Student: A tryptophan sits on a helix at this site, just after two valines. The target is a nucleotidyltransferase domain protein from an unclassified Synechococcus, and the design is an 89-residue minibinder.

Target sequence: MEPSLERPDQIYLFGSRARGDWDGLSDTDLLVVAANKHLAETWADQVLDSGLAEDVIGLDREAWAQLPKSTSVVWRNAAKVAIPLLAERP

Starting binder: PPTLKDILADSMAIQVYLDLLAAGDDGGMSGAEIDEDVNEAITMTETNLRTLDRMPIPRSLRPRARRLRRRMVTQLAILRRERAARAAA

Predicted starting complex, target first:
């Protein structure tokens, strides 16, 4: 079974740690990347339900890959500094 | 048309940008590049607030939409203060 069926491709940490309050998961934002939009949203909902973060969104693999070339400077910057939380697959 | 999740995603990306500004991390950008980025973030947030205010929102999602709106209003205020501070320098 492919590892991608057992977990998303990646979960990225966005924002909030710059405030220096690590007990405040309520302000933690996460972005889940998966093979397609349905999987990404399904995984994002599961992560949200686990209580790890206040808000969780999902992007499919292609949408994530295009962010460095996005016309939005806000999104290009966010993609540059997002922190991966899962170990990379072999 | 943008969904509630699309607006949330933009707000999350803007929060990353605000965190970078607060940390003093300009990523090697010139002052003019930073000014352009701040203006884009303001335009994005203003546009998304207008969209959110016009969007039909199912009753079950209204508490989340209200929280998102408050977050975006706070983000917009911070961005406008940054623009004003930079213009005064």
């Amino acid at each position: 079974m492919e590892p991608s069926l057992e977990r998303p491709d990646q979960i990225y940490l966005f924002g909030s740690r710059a405030r220096g309050d690590w007990d405040g998961l309520s302000d933690t934002d996460l972005l889940v990347v998966a093979a397609n939009k349905h999987l990404a949203e399904t995984w994002a909902d599961q992560v949200l339900d686990s209580g790890l973060a206040e808000d969780v969104i999902g992007l499919d693999r292609e949408a994530w890959a295009q962010l460095p070339k996005s016309t939005s400077v806000v999104w290009r910057n966010a993609a540059k500094v997002a922190i991966p939380l899962l170990a990379e697959r072999p | 048309p943008p969904t509630l999740k699309d607006i949330l995603a933009d707000s999350m990306a803007i929060q990353v940008y605000l965190d970078l500004l607060a940390a003093g991390d300009d990523g090697g950008m010139s002052g003019a590049e930073i000014d352009e980025d701040v203006n884009e973030a303001i335009t994005m947030t203003e546009t998304n607030l207008r969209t959110l205010d016009r969007m039909p929102i199912p009753r079950s999602l209204r508490p989340r939409a209200r929280r998102l709106r408050r977050r975006m209003v706070t983000q917009l205020a911070i961005l406008r203060r940054e623009r004003a501070a930079r213009a005064a320098a």

How do they meet?

Tutor: The binder's first helix lies against that tryptophan, Trp75, and the target's strand residues Phe14 and Ile57. Its second helix meets target Val73, and its third faces acidic side chains. Structures and outcomes alike are computed predictions, unconfirmed by experiment. Each variant is compared with the parent sequence, the best design so far.

Student: Binder Val16, in the first helix, rests against target Phe14 and Ala78. If V16A were made, would predicted binding suffer?

Tutor: No, it would hold steady, and the parent sequence stays. Alanine keeps the Ala78 contact and loses Phe14, while binder Tyr17 settles against target Asn77. Valine's extra bulk seems dispensable.

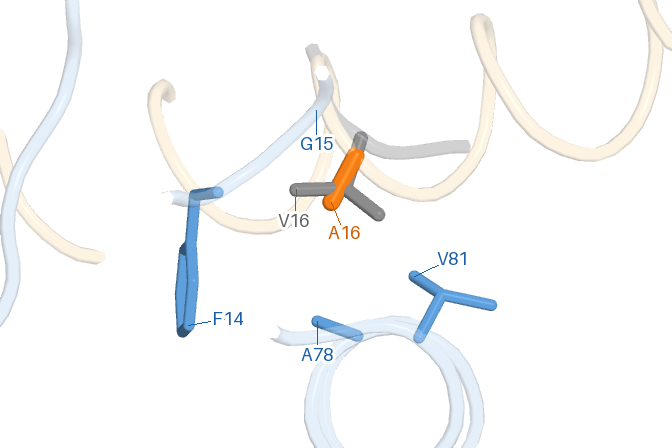
V16A is shown with the old side chain gray, the new one orange, and target Phe14, Gly15, Ala78 and Val81 blue. Here and below, any dashes link polar atoms that lie close in one sampled model; some don't hold up in repeat predictions, and the text doesn't count them.

Student: Binder Met12, in the first helix, contacts target Phe14, Asp29 and Ile57. Glu40, in the second, touches target Val73 and hydrogen-bonds to its backbone. Is M12L with E40Q enhancing, neutral or detrimental for predicted affinity?

Tutor: Strongly detrimental. The binder can no longer be placed reliably. Branched leucine may fit worse than flexible methionine, or neutral glutamine may accept a backbone hydrogen bond less well than glutamate, but their effects cannot be separated.

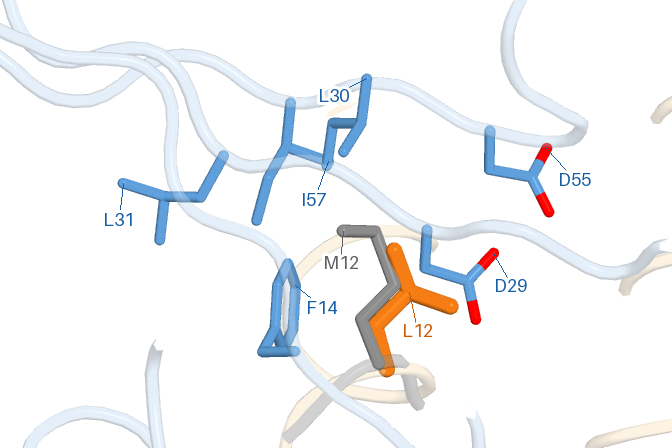
M12L is shown among target residues including Phe14, Asp29 and Ile57.

Student: Binder Arg71, in the third helix, forms salt bridges with target Asp29 and Asp55. Does R71Y strengthen or weaken the modelled complex?

Tutor: It weakens it greatly, leaving no trustworthy bound arrangement. Tyrosine has no positive charge to offer those aspartates, so the lost charge pairing is the likely cause.

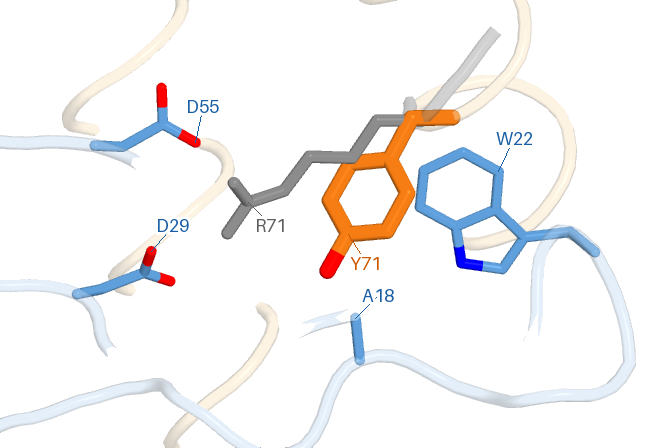
R71Y appears with target Ala18, Trp22, Asp29 and Asp55.

Student: Binder Val16 contacts target Phe14 and Ala78, and its neighbour Tyr17 grazes target Asn77. True or false: V16A with Y17F would boost predicted affinity.

Tutor: True, it goes up, and this becomes the parent sequence. Ala16 only brushes target Gly15 and Val81, and Phe17 has no consistent partner. In the second helix, however, Glu36 gains contact with target Val73, Asp37 with Val74, and Glu40 hydrogen-bonds to Val74's backbone. Since V16A alone is neutral, removing the tyrosine hydroxyl seems to matter, alone or in combination, perhaps by letting that helix settle differently.

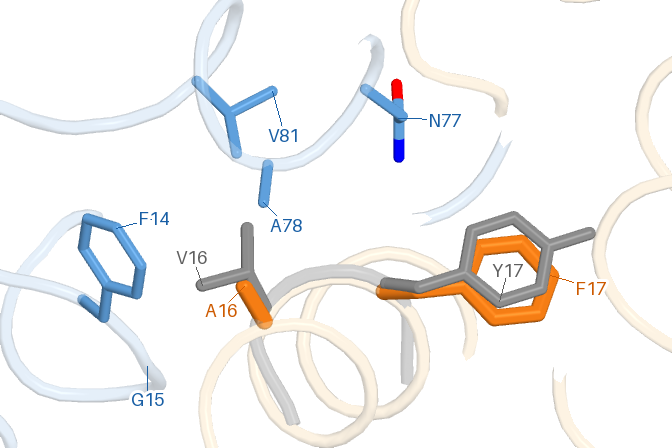
V16A and Y17F are shown near target Phe14, Gly15, Asn77, Ala78 and Val81.

Student: Binder Asp37 now lies against target Val73 and Val74. Consider D37I. Does it raise, lower or preserve predicted binding?

Tutor: It raises it, and D37I joins the parent sequence. Isoleucine touches both valines and reaches target Asn77, although binder Lys5 loses a salt bridge to target Asp45. A hydrocarbon side chain probably suits this greasy patch better than a carboxylate, which is costly to pull out of water.

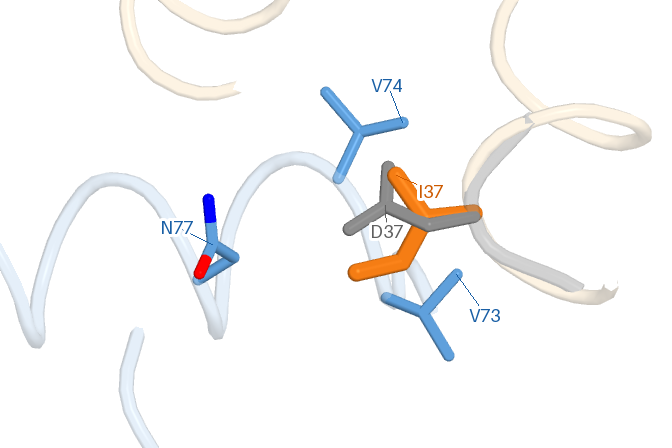
D37I is drawn beside target Val73, Val74 and Asn77.

Student: Binder Leu8, in the first helix, leans on target Asp55 and Ile57. Would predicted binding suffer with L8V?

Tutor: No, it would stay level, and leucine remains. Valine reaches only Asp55, but binder Ala9 picks up target Ile57 and Met12 picks up Asp55, which may compensate for the shorter side chain.

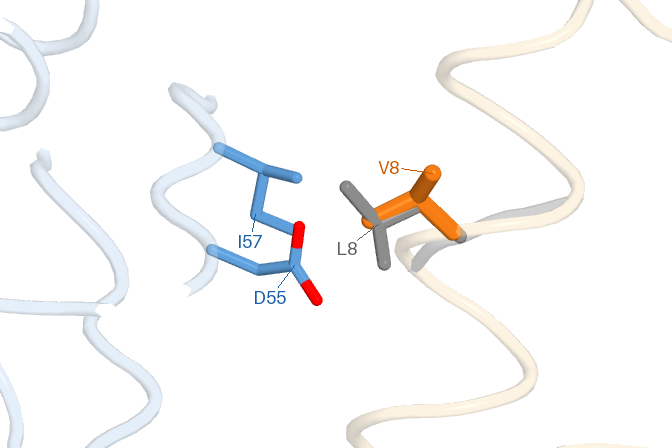
L8V appears beside target Asp55 and Ile57.

Student: Binder Asp10, in the same helix, hydrogen-bonds to target Trp75. How would you classify the computed effect of D10E on affinity?

Tutor: Neutral, so it is not adopted. The longer glutamate merely skims Trp75, without the hydrogen bond, which suggests that this bond contributes little.

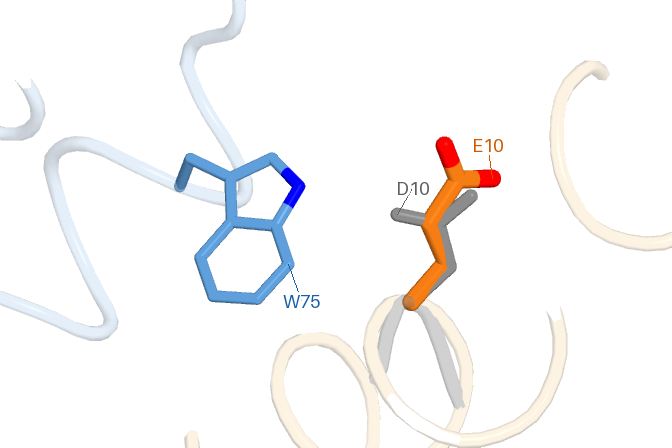
D10E is shown with target Trp75.

Student: Binder Ile37 touches target Val73, Val74 and Asn77. Arg64, in the third helix, contacts target Leu48, hydrogen-bonds to Glu54's backbone and pairs with Asp55. Does I37F with R64K strengthen or weaken the predicted complex?

Tutor: It does neither, and the parent sequence stands. Phe37 keeps the same partners, while Lys64 only grazes Leu48 and Glu54, and binder Arg71 loses its Asp55 bridge. Binder Ile14 gains contact with target Val74, and Glu36 forms a salt bridge with target Arg76, so gains may offset losses.

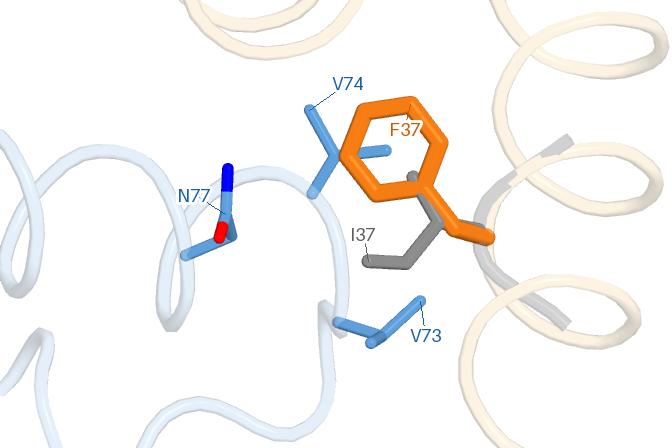
I37F is drawn with target Val73, Val74 and Asn77.

Student: Binder Ala16 lightly touches target Phe14, Gly15 and Val81, and Phe17 at most brushes target Asn77. True or false: A16L with F17H would boost expected affinity.

Tutor: False; it stays level, and neither is kept. Leu16 nestles against target Phe14, Val81 and Ala82. His17 contacts target Val74, Asn77 and Ala78, hydrogen-bonding to Asn77. Binder Met29 also reaches Asn77, but the backbone of loop residue Gly27 loses its hydrogen bond to target Lys80. A fuller interface need not be a better one.

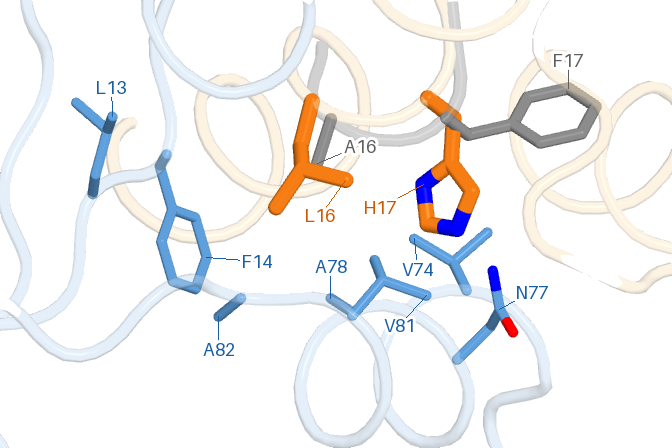
A16L and F17H appear among target residues including Phe14, Val74, Asn77 and Val81.

Student: Binder Asp19, in the first helix, touches target Ser16 and hydrogen-bonds to its backbone. Does D19E raise, lower or preserve modelled binding?

Tutor: It preserves it, and aspartate stays. Glutamate lies against target Gly15 and Arg19 instead, apparently an even trade.

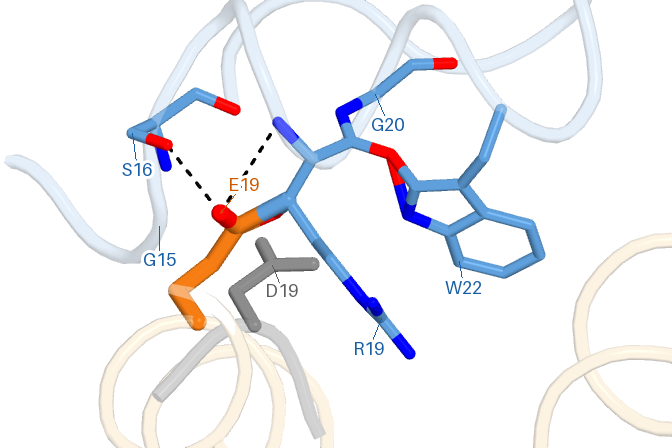
D19E is shown near target residues including Gly15, Ser16 and Arg19.

Student: Binder Ala13, also in the first helix, sits against target Trp75. If A13K were made, would predicted binding suffer?

Tutor: Yes, severely, and no dependable placement of the binder emerges. Alanine's methyl group probably fits closely against the tryptophan ring, leaving neither room for a long lysine nor a partner for its charge.

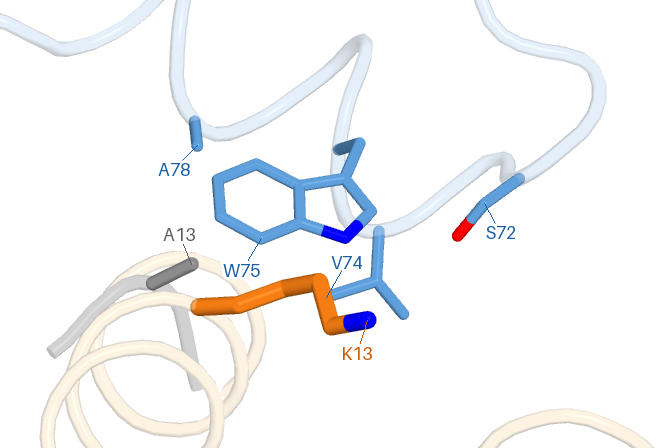
A13K is drawn with target Ser72, Val74, Trp75 and Ala78.

Student: Binder Leu8 contacts target Asp55 and Ile57, and Glu36 contacts target Val73. Is L8R with E36V enhancing, neutral or detrimental for computed affinity?

Tutor: Detrimental, so both are dropped. Arg8 forms a salt bridge with Asp55 but leaves Ile57, and Val36 still meets Val73. Binder Ala9 gains Ile57, while Met12 trades target Leu30 for Asp55. Disturbed packing or the loss of Glu36's charge might outweigh the new bridge, but neither mutation can be singled out.

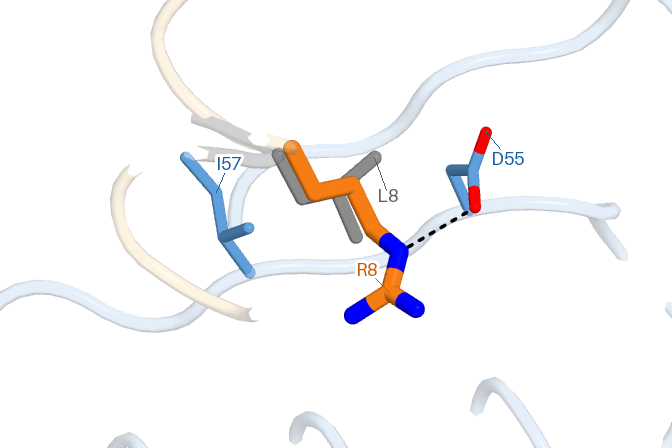
L8R appears with target Asp55 and Ile57.

Student: With binder Leu8 still against target Asp55 and Ile57, does L8T strengthen or weaken the modelled complex?

Tutor: Neither, and the parent sequence is unchanged. Threonine keeps both contacts, binder Ala9 gains Ile57, and Asp19 loses its packing against target Ser16. As with valine, a smaller uncharged side chain seems sufficient.

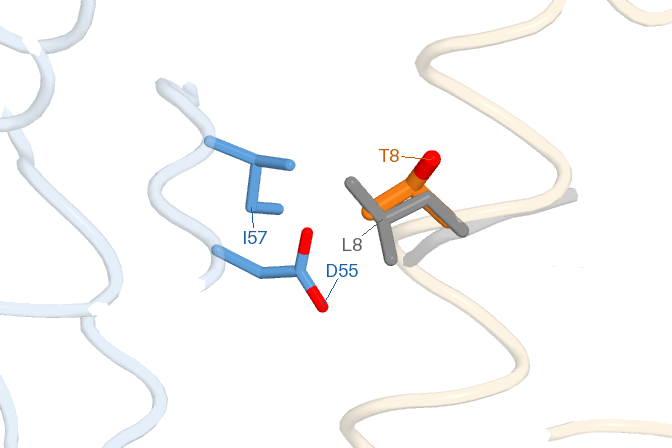
L8T is shown beside target Asp55 and Ile57.

Student: Binder Ala9 touches target Trp75, while Arg64 meets target Leu48, the Glu54 backbone and Asp55. True or false: A9I with R64Y would boost predicted affinity.

Tutor: False; it falls sharply. Ile9 reaches target Leu31, Ile57 and Leu59 as well as Trp75, and binder Lys5 gains Ile57. Tyr64 makes only a hydrogen bond to Asp55. The larger isoleucine may wedge the first helix out of position, or tyrosine may serve the acidic patch poorly; either or both could be responsible.

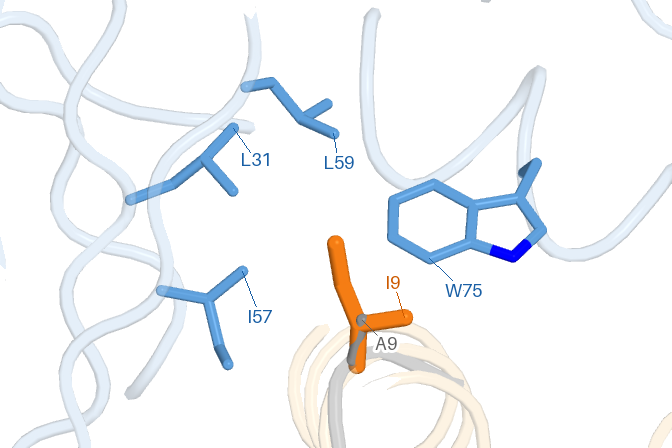
A9I is drawn among target Leu31, Ile57, Leu59 and Trp75.

Student: Binder Ala23, late in the first helix, just reaches target Arg19. Consider A23K. Does it raise, lower or preserve expected binding?

Tutor: It preserves it, and alanine stays. Lysine finds no lasting target contact, while binder Ala9 gains target Ile57. This peripheral position probably lets the charge remain in water.

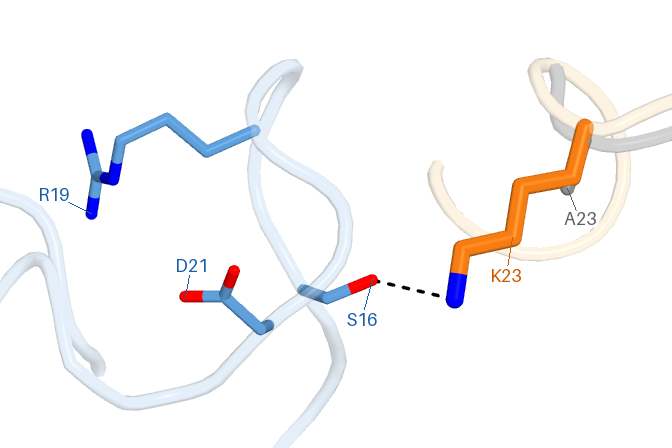
A23K appears near target Ser16, Arg19 and Asp21.

Student: Binder Lys5, early in that helix, has glancing contacts with target Glu41, Asp45 and Ile57. Would K5N hurt predicted binding?

Tutor: No, it would hold steady, and lysine remains. Asparagine only brushes Ile57, so those loose contacts with the acids appear to add little.

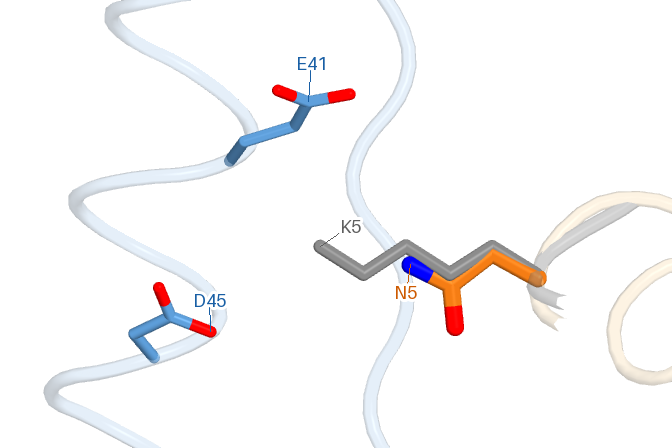
K5N is shown with target Glu41 and Asp45.

Student: Binder Asp19 still hydrogen-bonds to the backbone of target Ser16. How would you classify D19H for predicted affinity?

Tutor: Neutral, and it is not carried forward. Histidine rests on target Gly15 and Ser16 without that bond, and binder Arg71 shifts a salt bridge from target Asp55 to Asp27. Together with D19E, this suggests a tolerant position.

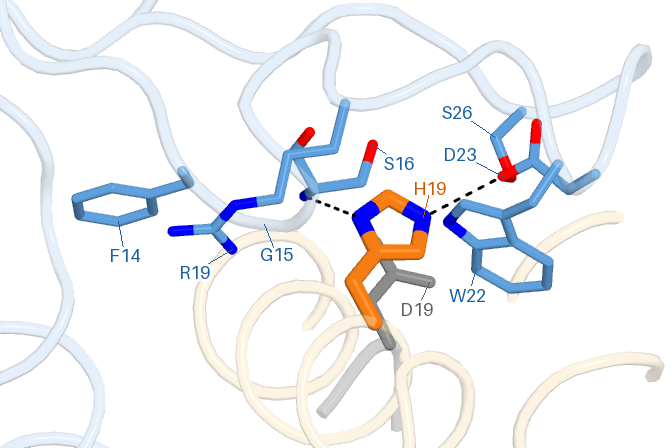
D19H is drawn among target residues including Gly15, Ser16 and Arg19.

Student: Binder Leu20, in the first helix, grazes target Asn77, and Ile37 contacts target Val73, Val74 and Asn77. Does L20Q with I37V strengthen or weaken the computed complex?

Tutor: It does neither, so the parent sequence stands. Gln20 hydrogen-bonds to Asn77, while Val37 loses Asn77 but keeps both valines. Nonpolar cover for those valines may be what matters at position 37.

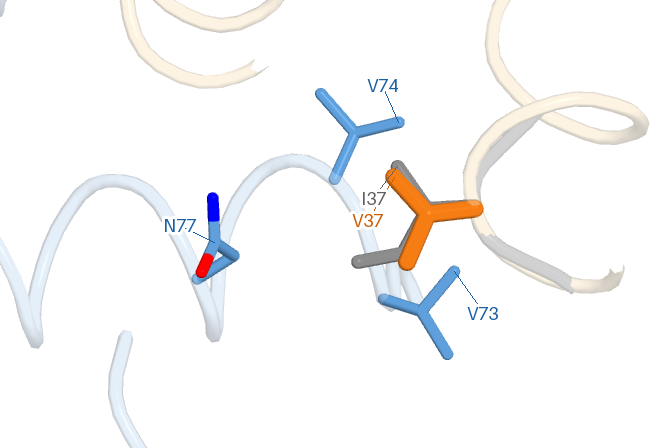
I37V appears beside target Val73, Val74 and Asn77.

Student: Which design comes out best overall?

Tutor: The one carrying V16A, Y17F and D37I. It is predicted to bind far better than the start, and its interface is modelled with confidence.

Final binder: PPTLKDILADSMAIQAFLDLLAAGDDGGMSGAEIDEIVNEAITMTETNLRTLDRMPIPRSLRPRARRLRRRMVTQLAILRRERAARAAA

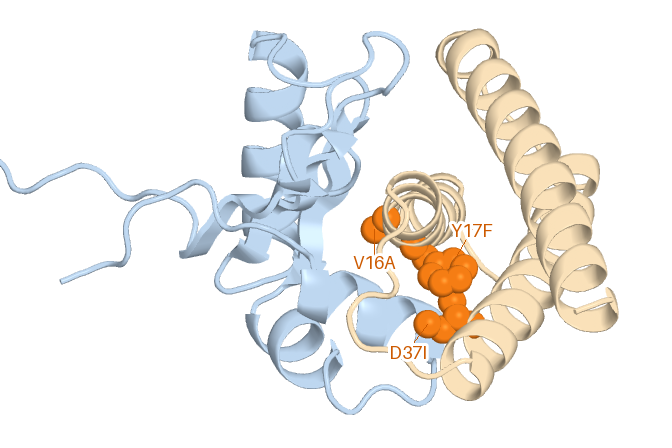
The whole final complex shows the target in pale blue and the binder in pale orange, with side chains that differ from the start as orange spheres.

Student: So what does this target want from a binder?

Tutor: The predictions favor a close-fitting first helix, with small Ala9 and Ala13 against target Trp75 and Met12 against target Phe14 and Ile57. Alanine at binder position 16 with phenylalanine at 17 helps, apparently indirectly. On the second helix, they favor a nonpolar residue at 37 over target Val73 and Val74, with Glu40 hydrogen-bonding to their backbone. On the third, they favor positive charge, especially Arg71 facing target Asp29 and Asp55, with Arg64 and Arg67 also pairing with Asp55.

Binder positions 5, 10, 19 and 23 tolerate the mutations tried, and position 8 accepts valine or threonine. The clearest things to avoid are lysine at 13 and tyrosine at 71. The predictions also disfavor M12L with E40Q, A9I with R64Y, and, less severely, L8R with E36V, though that evidence applies only to the pairs.